Q: How can a binder cover exposed hydrophobic side chains on a strand and a helix while also satisfying the backbone groups and charges around them? That is the problem at this site on a surface-adhesin protein E-like domain-containing protein from unclassified Betaproteobacteria.

The target sequence is: MRKAVLMMLLAVASSSAAADWLWVGVRESTTTYFDFSTISRADNMAKLWKLIDYETSPAQNFTKPYKSHKERAEFDCEKRKMRHVALIFYSNNMGEGEAVFTENIPGAWTFHPAGSIDNFLLKIACGKE

The starting binder, a nanobody, is: QVQLQESGGGLVQAGGSLRLSCAASGRTFRRGISGWFRQAPGTEREFVAAIFVEKGVKYYADSVKGRFTISIDKAKNTVYLQMNSLKPEDTAVYYCAAWIKEGSDESYLYWGQGTQVTVSS

Predicted starting complex, target first:
């Protein structure tokens, strides 16, 4: 009993340290997840981490293949546009395995159409104060 | 085609309660997000609440947290918004939105037609 309880506590501690990736949607054989706990808000800006998971590796872009990437997204809640501020590409699905490429240079601000996954995430993140 | 139909709107006094329903026809809620948005005159449509169907995780705009509760009845294919302690600032047209599966793994965002909620002082 005590050994089983200890094993259960270790398993719970391990899973509680992992990101809670919530399934958002699928388009063109990629699946988008995000983590509510990473939503932060300062002034008119909101940020979150999202995860893009690939059914088929698009390996042509890097020297090593990747099967997922995480994106730190930043939203301008007033002007209703977004950019990435960090990208991390992983060798395995679901943000697991080796980080094969990292970019910490922000991208350009872009608009996303109504009905897109990113516009929906913007509305959620910008609703948090 | 898939249709989302809101109901349960109306006129209520401040401090009162309403329960909105959003029924989906055709396909069932299986995965992804379903939620509620609202739009007051002269404003953009703003987020109110969301439920992540697979895990049942709920998220609320700060302006409604503690007063509103989102839920889903998968057997009735219906998403609900229980609105308690209503304020005049909650006056808006409320829209249901849902990601609904089309075909094998493609999901598309659908919007309902909206239901009016008016909170009088």
């Amino acid at each position: 009993m005590r050994k089983a309880v200890l094993m259960m506590l270790l398993a719970v501690a391990s899973s509680s340290a992992a990101a809670d990736w919530l399934w958002v949607g699928v388009r063109e054989s990629t699946t988008t997840y995000f983590d509510f706990s990473t939503i932060s808000r300062a002034d008119n800006m909101a940020k979150l981490w999202k995860l893009i998971d690939y059914e088929t590796s698009p390996a042509q872009n890097f020297t090593k293949p990747y099967k997922s990437h995480k994106e730190r997204a930043e939203f301008d809640c007033e002007k209703r546009k977004m950019r990435h501020v960090a990208l991390i590409f992983y060798s395995n699905n679901m943000g697991e395995g080796e980080a094969v490429f990292t970019e910490n240079i922000p991208g350009a601000w872009t608009f996303h159409p109504a009905g897109s996954i990113d516009n929906f995430l913007l509305k959620i993140a910008c609703g948090k104060e | 085609q898939v249709q989302l139909q809101e109901s349960g709107g109306g006129l209520v006094q401040a401090g009162g309660s309403l329960r909105l329903s959003c029924a989906a026809s055709g396909r069932t809620f299986r995965r992804g997000i379903s939620g509620w948005f609202r739009q007051a005159p002269g404003t953009e449509r703003e987020f109110v609440a969301a439920i992540f169907v697979e895990k049942g995780v709920k998220y609320y705009a700060d302006s409604v947290k503690g007063r509103f509760t989102i839920s889903i009845d998968k057997a009735k294919n219906t998403v609900y918004l229980q609105m308690n302690s209503l304020k005049p600032e909650d006056t808006a047209v409320y829209y249901c939105a849902a990601w609904i599966k089309e075909g094998s793994d493609e999901s598309y965002l659908y919007w309902g037609q909206g239901t009016q909620v008016t909170v009088s002082s």

A: It takes a close nonpolar fit, plus partners for polar groups that lose their water. All structures and outcomes here are computed predictions, not measurements. Numbering is sequential along each chain rather than following an antibody scheme.

Q: What does the binder substitution E106D, in CDR3, do?

A: The modelled interface improves, and this becomes the running best. E106 only grazes target V26, R27 and E28, whereas D106 rests against R27 and hydrogen-bonds to the E28 backbone. The charge is the same, so the shorter side chain may simply fit better in this setting.

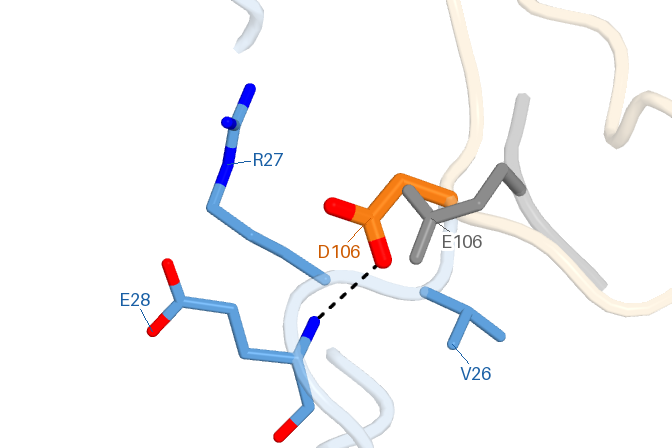
E106D beside target V26, R27 and E28, with the old side chain gray, the new one orange and target residues blue. In every panel, a dashed line is a polar contact in that particular model; the text goes by what most predictions agree on, which may be fewer bonds.

Q: How does D106W/S107M fare in the same loop?

A: It is expected to be a far weaker binder and is dropped. In the running best, D106 holds target R27 and E28, while binder S107 touches target G25 and hydrogen-bonds to the V26 backbone. The variant has no reliable docked arrangement. Bulky side chains may disrupt this polar fit, but neither can be singled out.

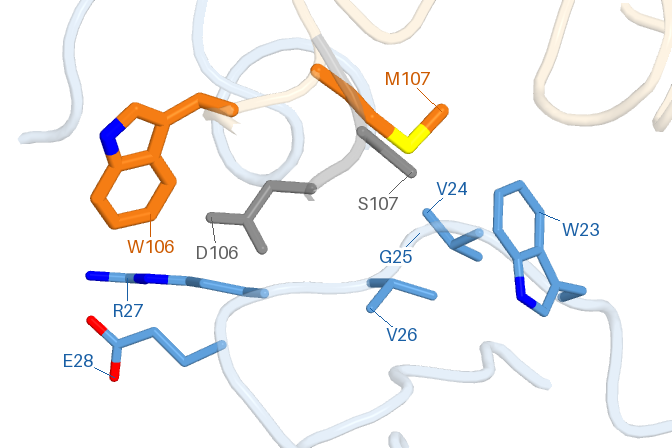
D106W/S107M with the target stretch from W23 to E28.

Q: What about I33L/F52M, in CDR1 and CDR2?

A: The pair is predicted to destabilize the complex and is not kept. Binder position 33 retains target F120 but trades V24 for F34. Position 52 retains target L22 but exchanges F36 and I124 for W23, and binder K55 and V57 come away from L22. Both replacements are hydrophobic, which suggests that shape matters at one or both positions.

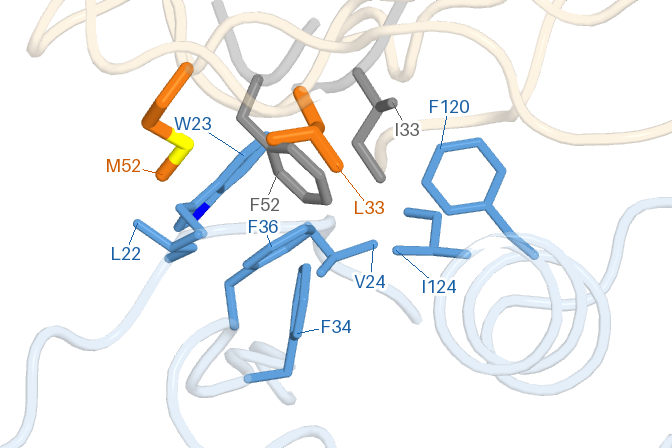
I33L/F52M among target L22, W23, V24, F34, F36, F120 and I124.

Q: And L109H, late in CDR3?

A: The prediction is about the same, so leucine stays. L109 touches only target G115 at this stage, and histidine has no consistent partner, so there may be little to lose. Elsewhere, binder D105 gains hydrogen bonding to target S29 but approaches the similarly charged E55.

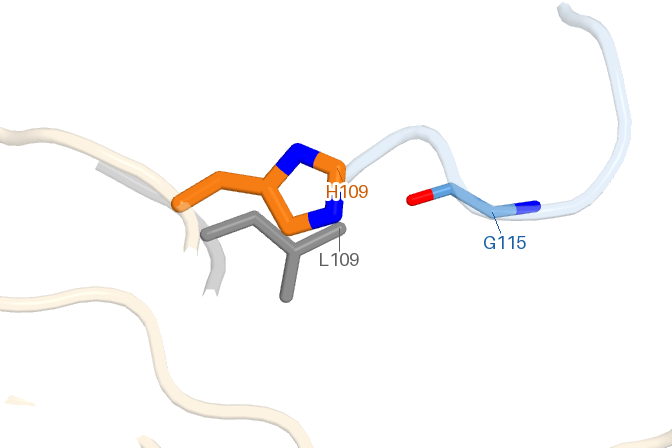
L109H near target G115.

Q: What happens with W99L, near the start of CDR3?

A: The modelled interface improves greatly, making E106D/W99L the running best. Both side chains lie against I117 and F120 on the target helix, and the new contacts arise in the binder's framework. E44 forms a salt bridge with target K123, the R45 backbone hydrogen-bonds to that lysine, and F47 reaches target G127. The smaller leucine plausibly lets the framework settle closer to the helix.

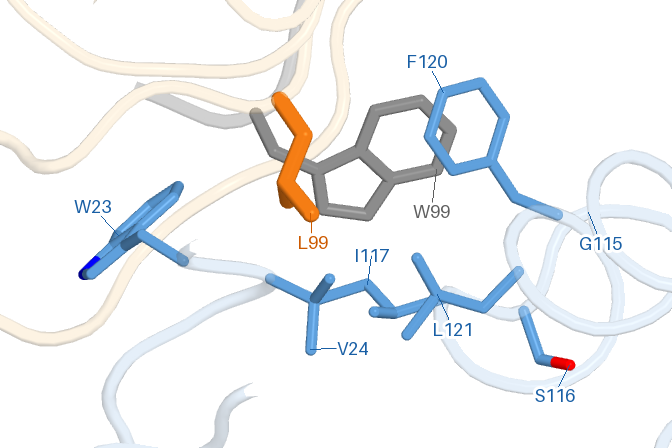
W99L with target W23, V24, I117, F120 and L121.

Q: How does V57K/S104R, in CDR2 and CDR3, compare?

A: Predicted binding is essentially unchanged, and neither is adopted. K57 keeps valine's contact with target L22 and adds a salt bridge to D20. R104 pairs with target E55, where serine has no regular partner, while binder D106 loses its contacts. Exposed salt bridges may repay little more than the cost of displacing water.

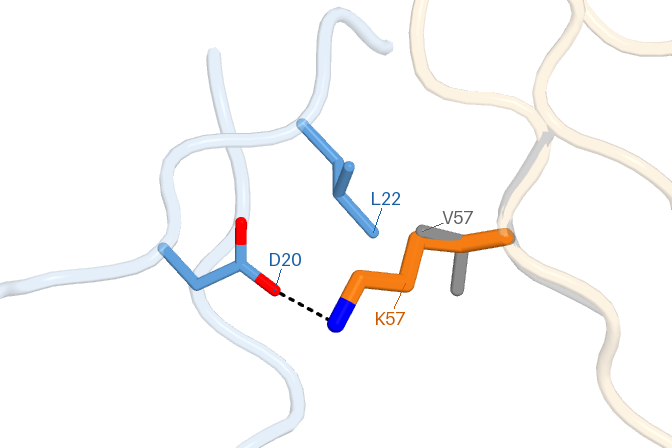
V57K next to target D20 and L22.

Q: What comes of R31D/I100V, in CDR1 and CDR3?

A: The complex is predicted to be about as stable, and the running best stands. D31 gives up the arginine's contact with target W23, while position 100 only brushes that ring with either side chain. Binder L99 now meets W23, which might offset the loss.

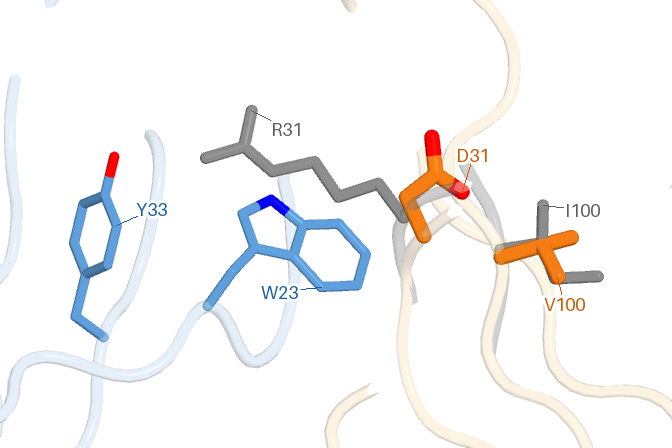
R31D/I100V by target W23 and Y33.

Q: What does the trial of D106Y show?

A: The modelled interface holds level, so aspartate remains. Tyrosine merely skims target V26 and R27 and loses the hydrogen bond to E28, but binder D105 pairs its own backbone with that of E28. The D106 contacts therefore seem replaceable in this design, and an aromatic ring is tolerated.

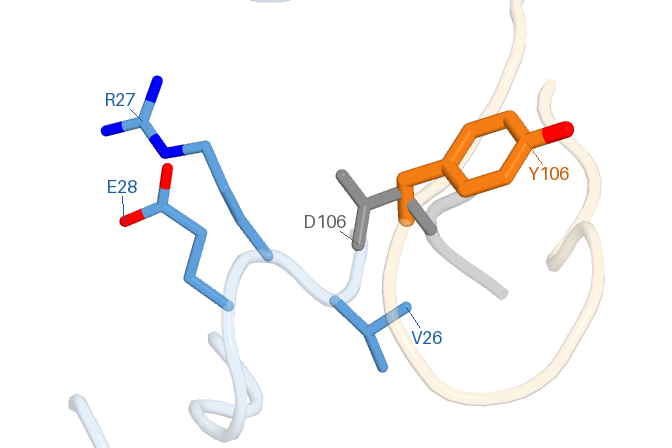
D106Y alongside target V26, R27 and E28.

Q: And K101E/S104R, both in CDR3?

A: The variant is expected to bind about equally well and is set aside. Position 101 lies against target W23 and V26 with either charge, suggesting that the side chain's hydrocarbon portion makes the contact. R104 again bridges to target E55, and binder D106 again lets go of target R27 and E28.

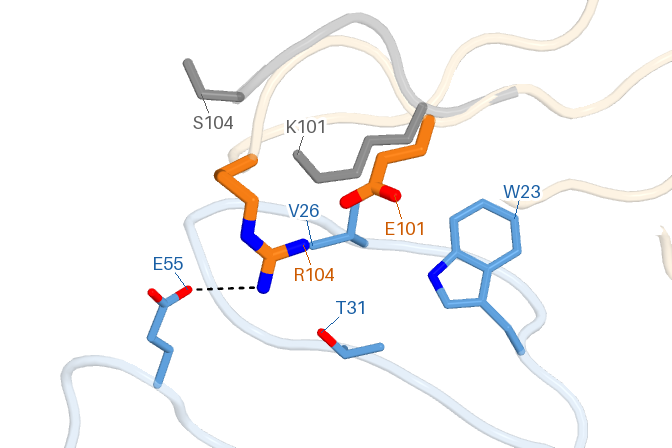
K101E/S104R with target W23, V26, T31 and E55.

Q: What is the result of K101T/S107Y?

A: The modelled interface deteriorates, so both are discarded. T101 keeps target W23 but loses V26. Y107 spreads over target V24 through R27 and I117 and preserves the backbone pairing with V26, yet lacks serine's additional hydrogen bond to that backbone. Wider contact may not make up for that bond, though either substitution could be responsible.

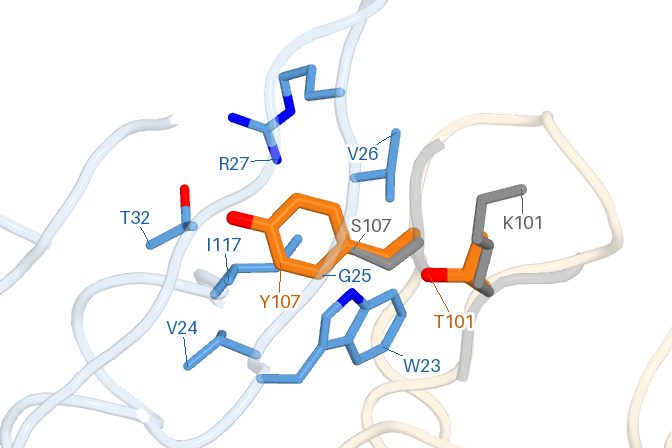
K101T/S107Y amid target W23 through R27, T32 and I117.

Q: What about S107G alone?

A: It is predicted to destabilize the complex severely, and serine stays. S107 sits against target W23 and bonds to the V26 backbone through both its main chain and its hydroxyl. Glycine loses this bonding and retains only glancing contact. With no hydroxyl and a more flexible backbone, it probably cannot pin CDR3 to the strand edge.

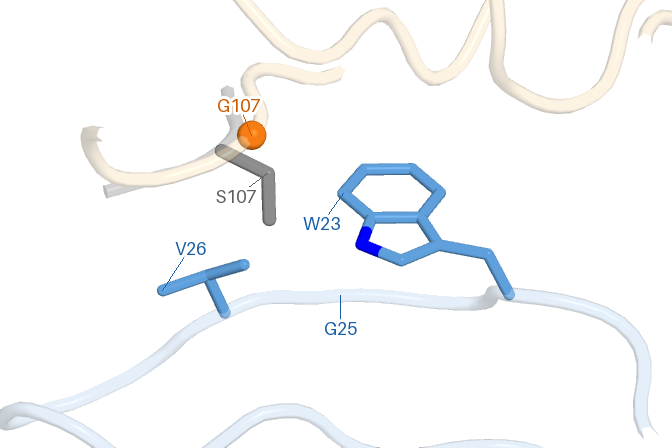
S107G facing target W23, G25 and V26.

Q: How does G103S, also in CDR3, turn out?

A: Predicted binding hardly moves, so it is not retained. Glycine has no lasting target contact, and serine only just reaches target V26. Neighboring contacts shift, but this position appears peripheral.

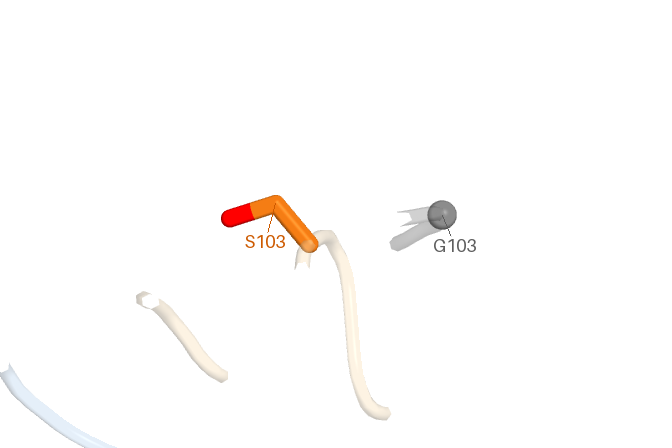
G103S, with no target residue close enough to be drawn.

Q: What does R31Y/L99G do?

A: A much weaker binder is expected, and the running best is unchanged. Beforehand, R31 leans on target W23, and L99 on target I117 and F120. The variant cannot be placed with confidence, so its contacts are unknown. Removing leucine could leave a cavity over the helix, but the tyrosine may also contribute.

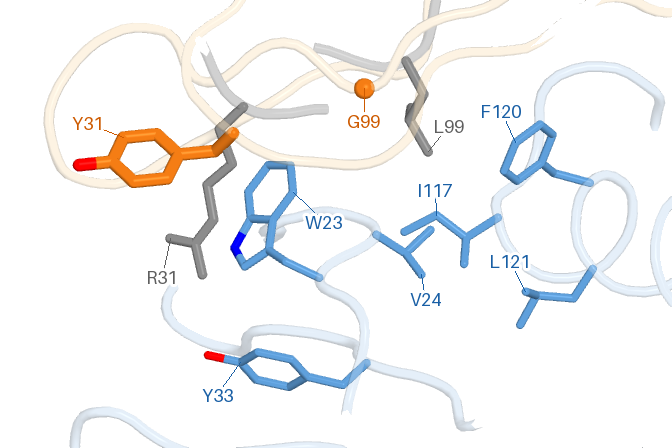
R31Y/L99G with target W23, V24, Y33, I117, F120 and L121.

Q: And S34M/V57K, in CDR1 and CDR2?

A: Together they are predicted to stabilize the complex, and both join the running best. K57 again adds a salt bridge to target D20 while staying against L22. Binder position 34 has no persistent target contact as serine or methionine. Since V57K/S104R brings no gain, methionine might help by supporting the binder's loops, but neither substitution is tested alone, and the contacts do not settle it.

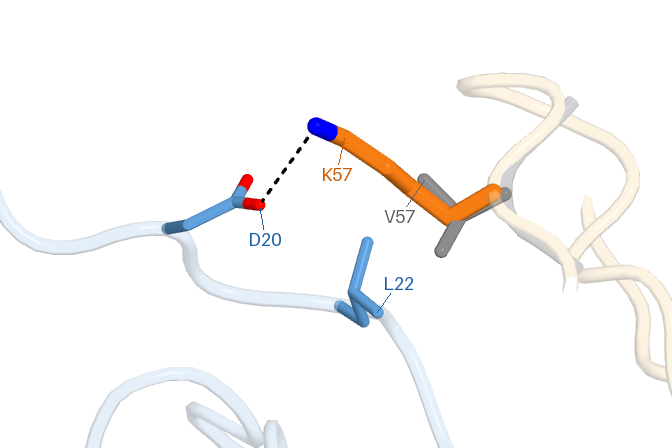
V57K with target D20 and L22.

Q: What happens with L99I?

A: The modelled interface is about as good, and leucine is kept. Isoleucine holds target F120 and swaps I117 for W23 and L121, while binder I33 loses touch with F120. The patch seems to accept either medium-sized aliphatic shape.

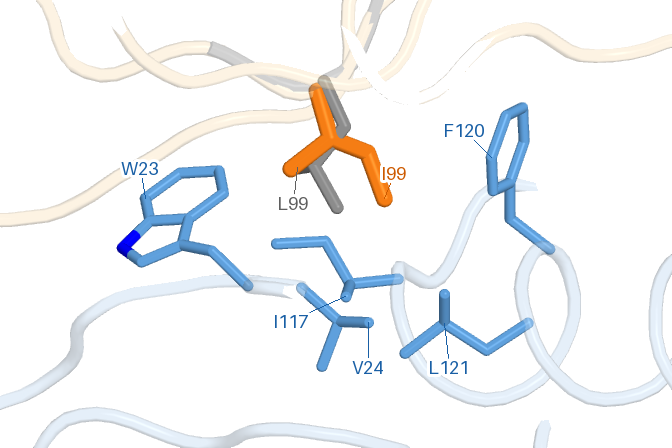
L99I among target W23, V24, I117, F120 and L121.

Q: How does L109Q fare?

A: The modelled interface deteriorates sharply, so it is rejected. L109 now covers target I117 and F120, whereas glutamine reaches only I117. The framework also loses its salt bridge to target K123 and its contacts with G127. A polar amide probably suits this greasy surface poorly. The neutral L109H trial starts from a design in which L109 touches only target G115, which may explain the difference.

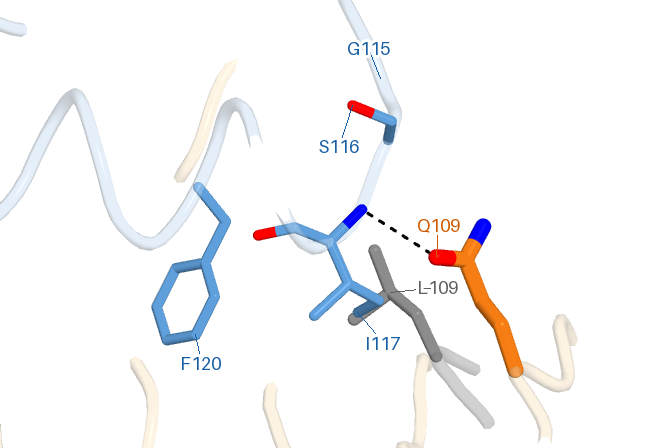
L109Q near target G115, S116, I117 and F120.

Q: Which design is best overall?

A: E106D/W99L/S34M/V57K has a confidently modelled interface and is expected to be a far stronger binder than the start.

Its sequence is: QVQLQESGGGLVQAGGSLRLSCAASGRTFRRGIMGWFRQAPGTEREFVAAIFVEKGKKYYADSVKGRFTISIDKAKNTVYLQMNSLKPEDTAVYYCAALIKEGSDDSYLYWGQGTQVTVSS

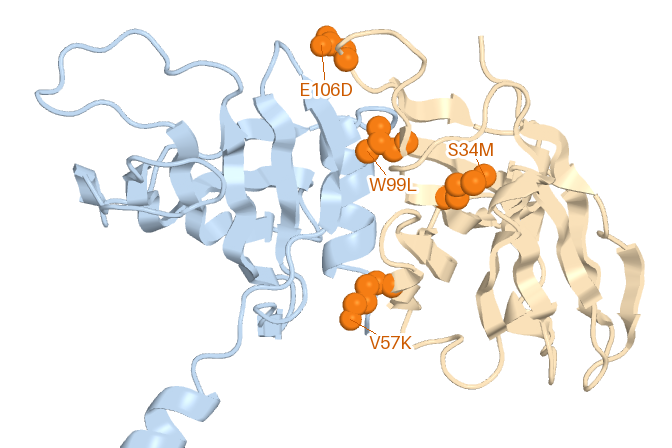
The whole final complex, with the target pale blue, the binder pale orange and side chains that differ from the start as orange spheres.

Q: What does this target want from a binder?

A: The predictions favor medium-sized aliphatic side chains over the helix around target I117 and F120: leucine or isoleucine at binder position 99, and leucine at 109. Framework F37, F47 and W111 extend that cover, and binder E44 pairs with target R80 and K123. At the strand edge, they favor serine at binder position 107, bonded to the backbone of target V26.

Binder I33 and F52 supply hydrophobic contact around target V24, L22 and F36, and binder K55 and K57 complement target D20, although extra salt bridges do not reliably help. The changes to avoid are tryptophan at 99, glycine at 107 and glutamine at 109. Bulky residues at 107, glycine at 99 and I33L/F52M are also disfavored, though that evidence comes only from paired substitutions.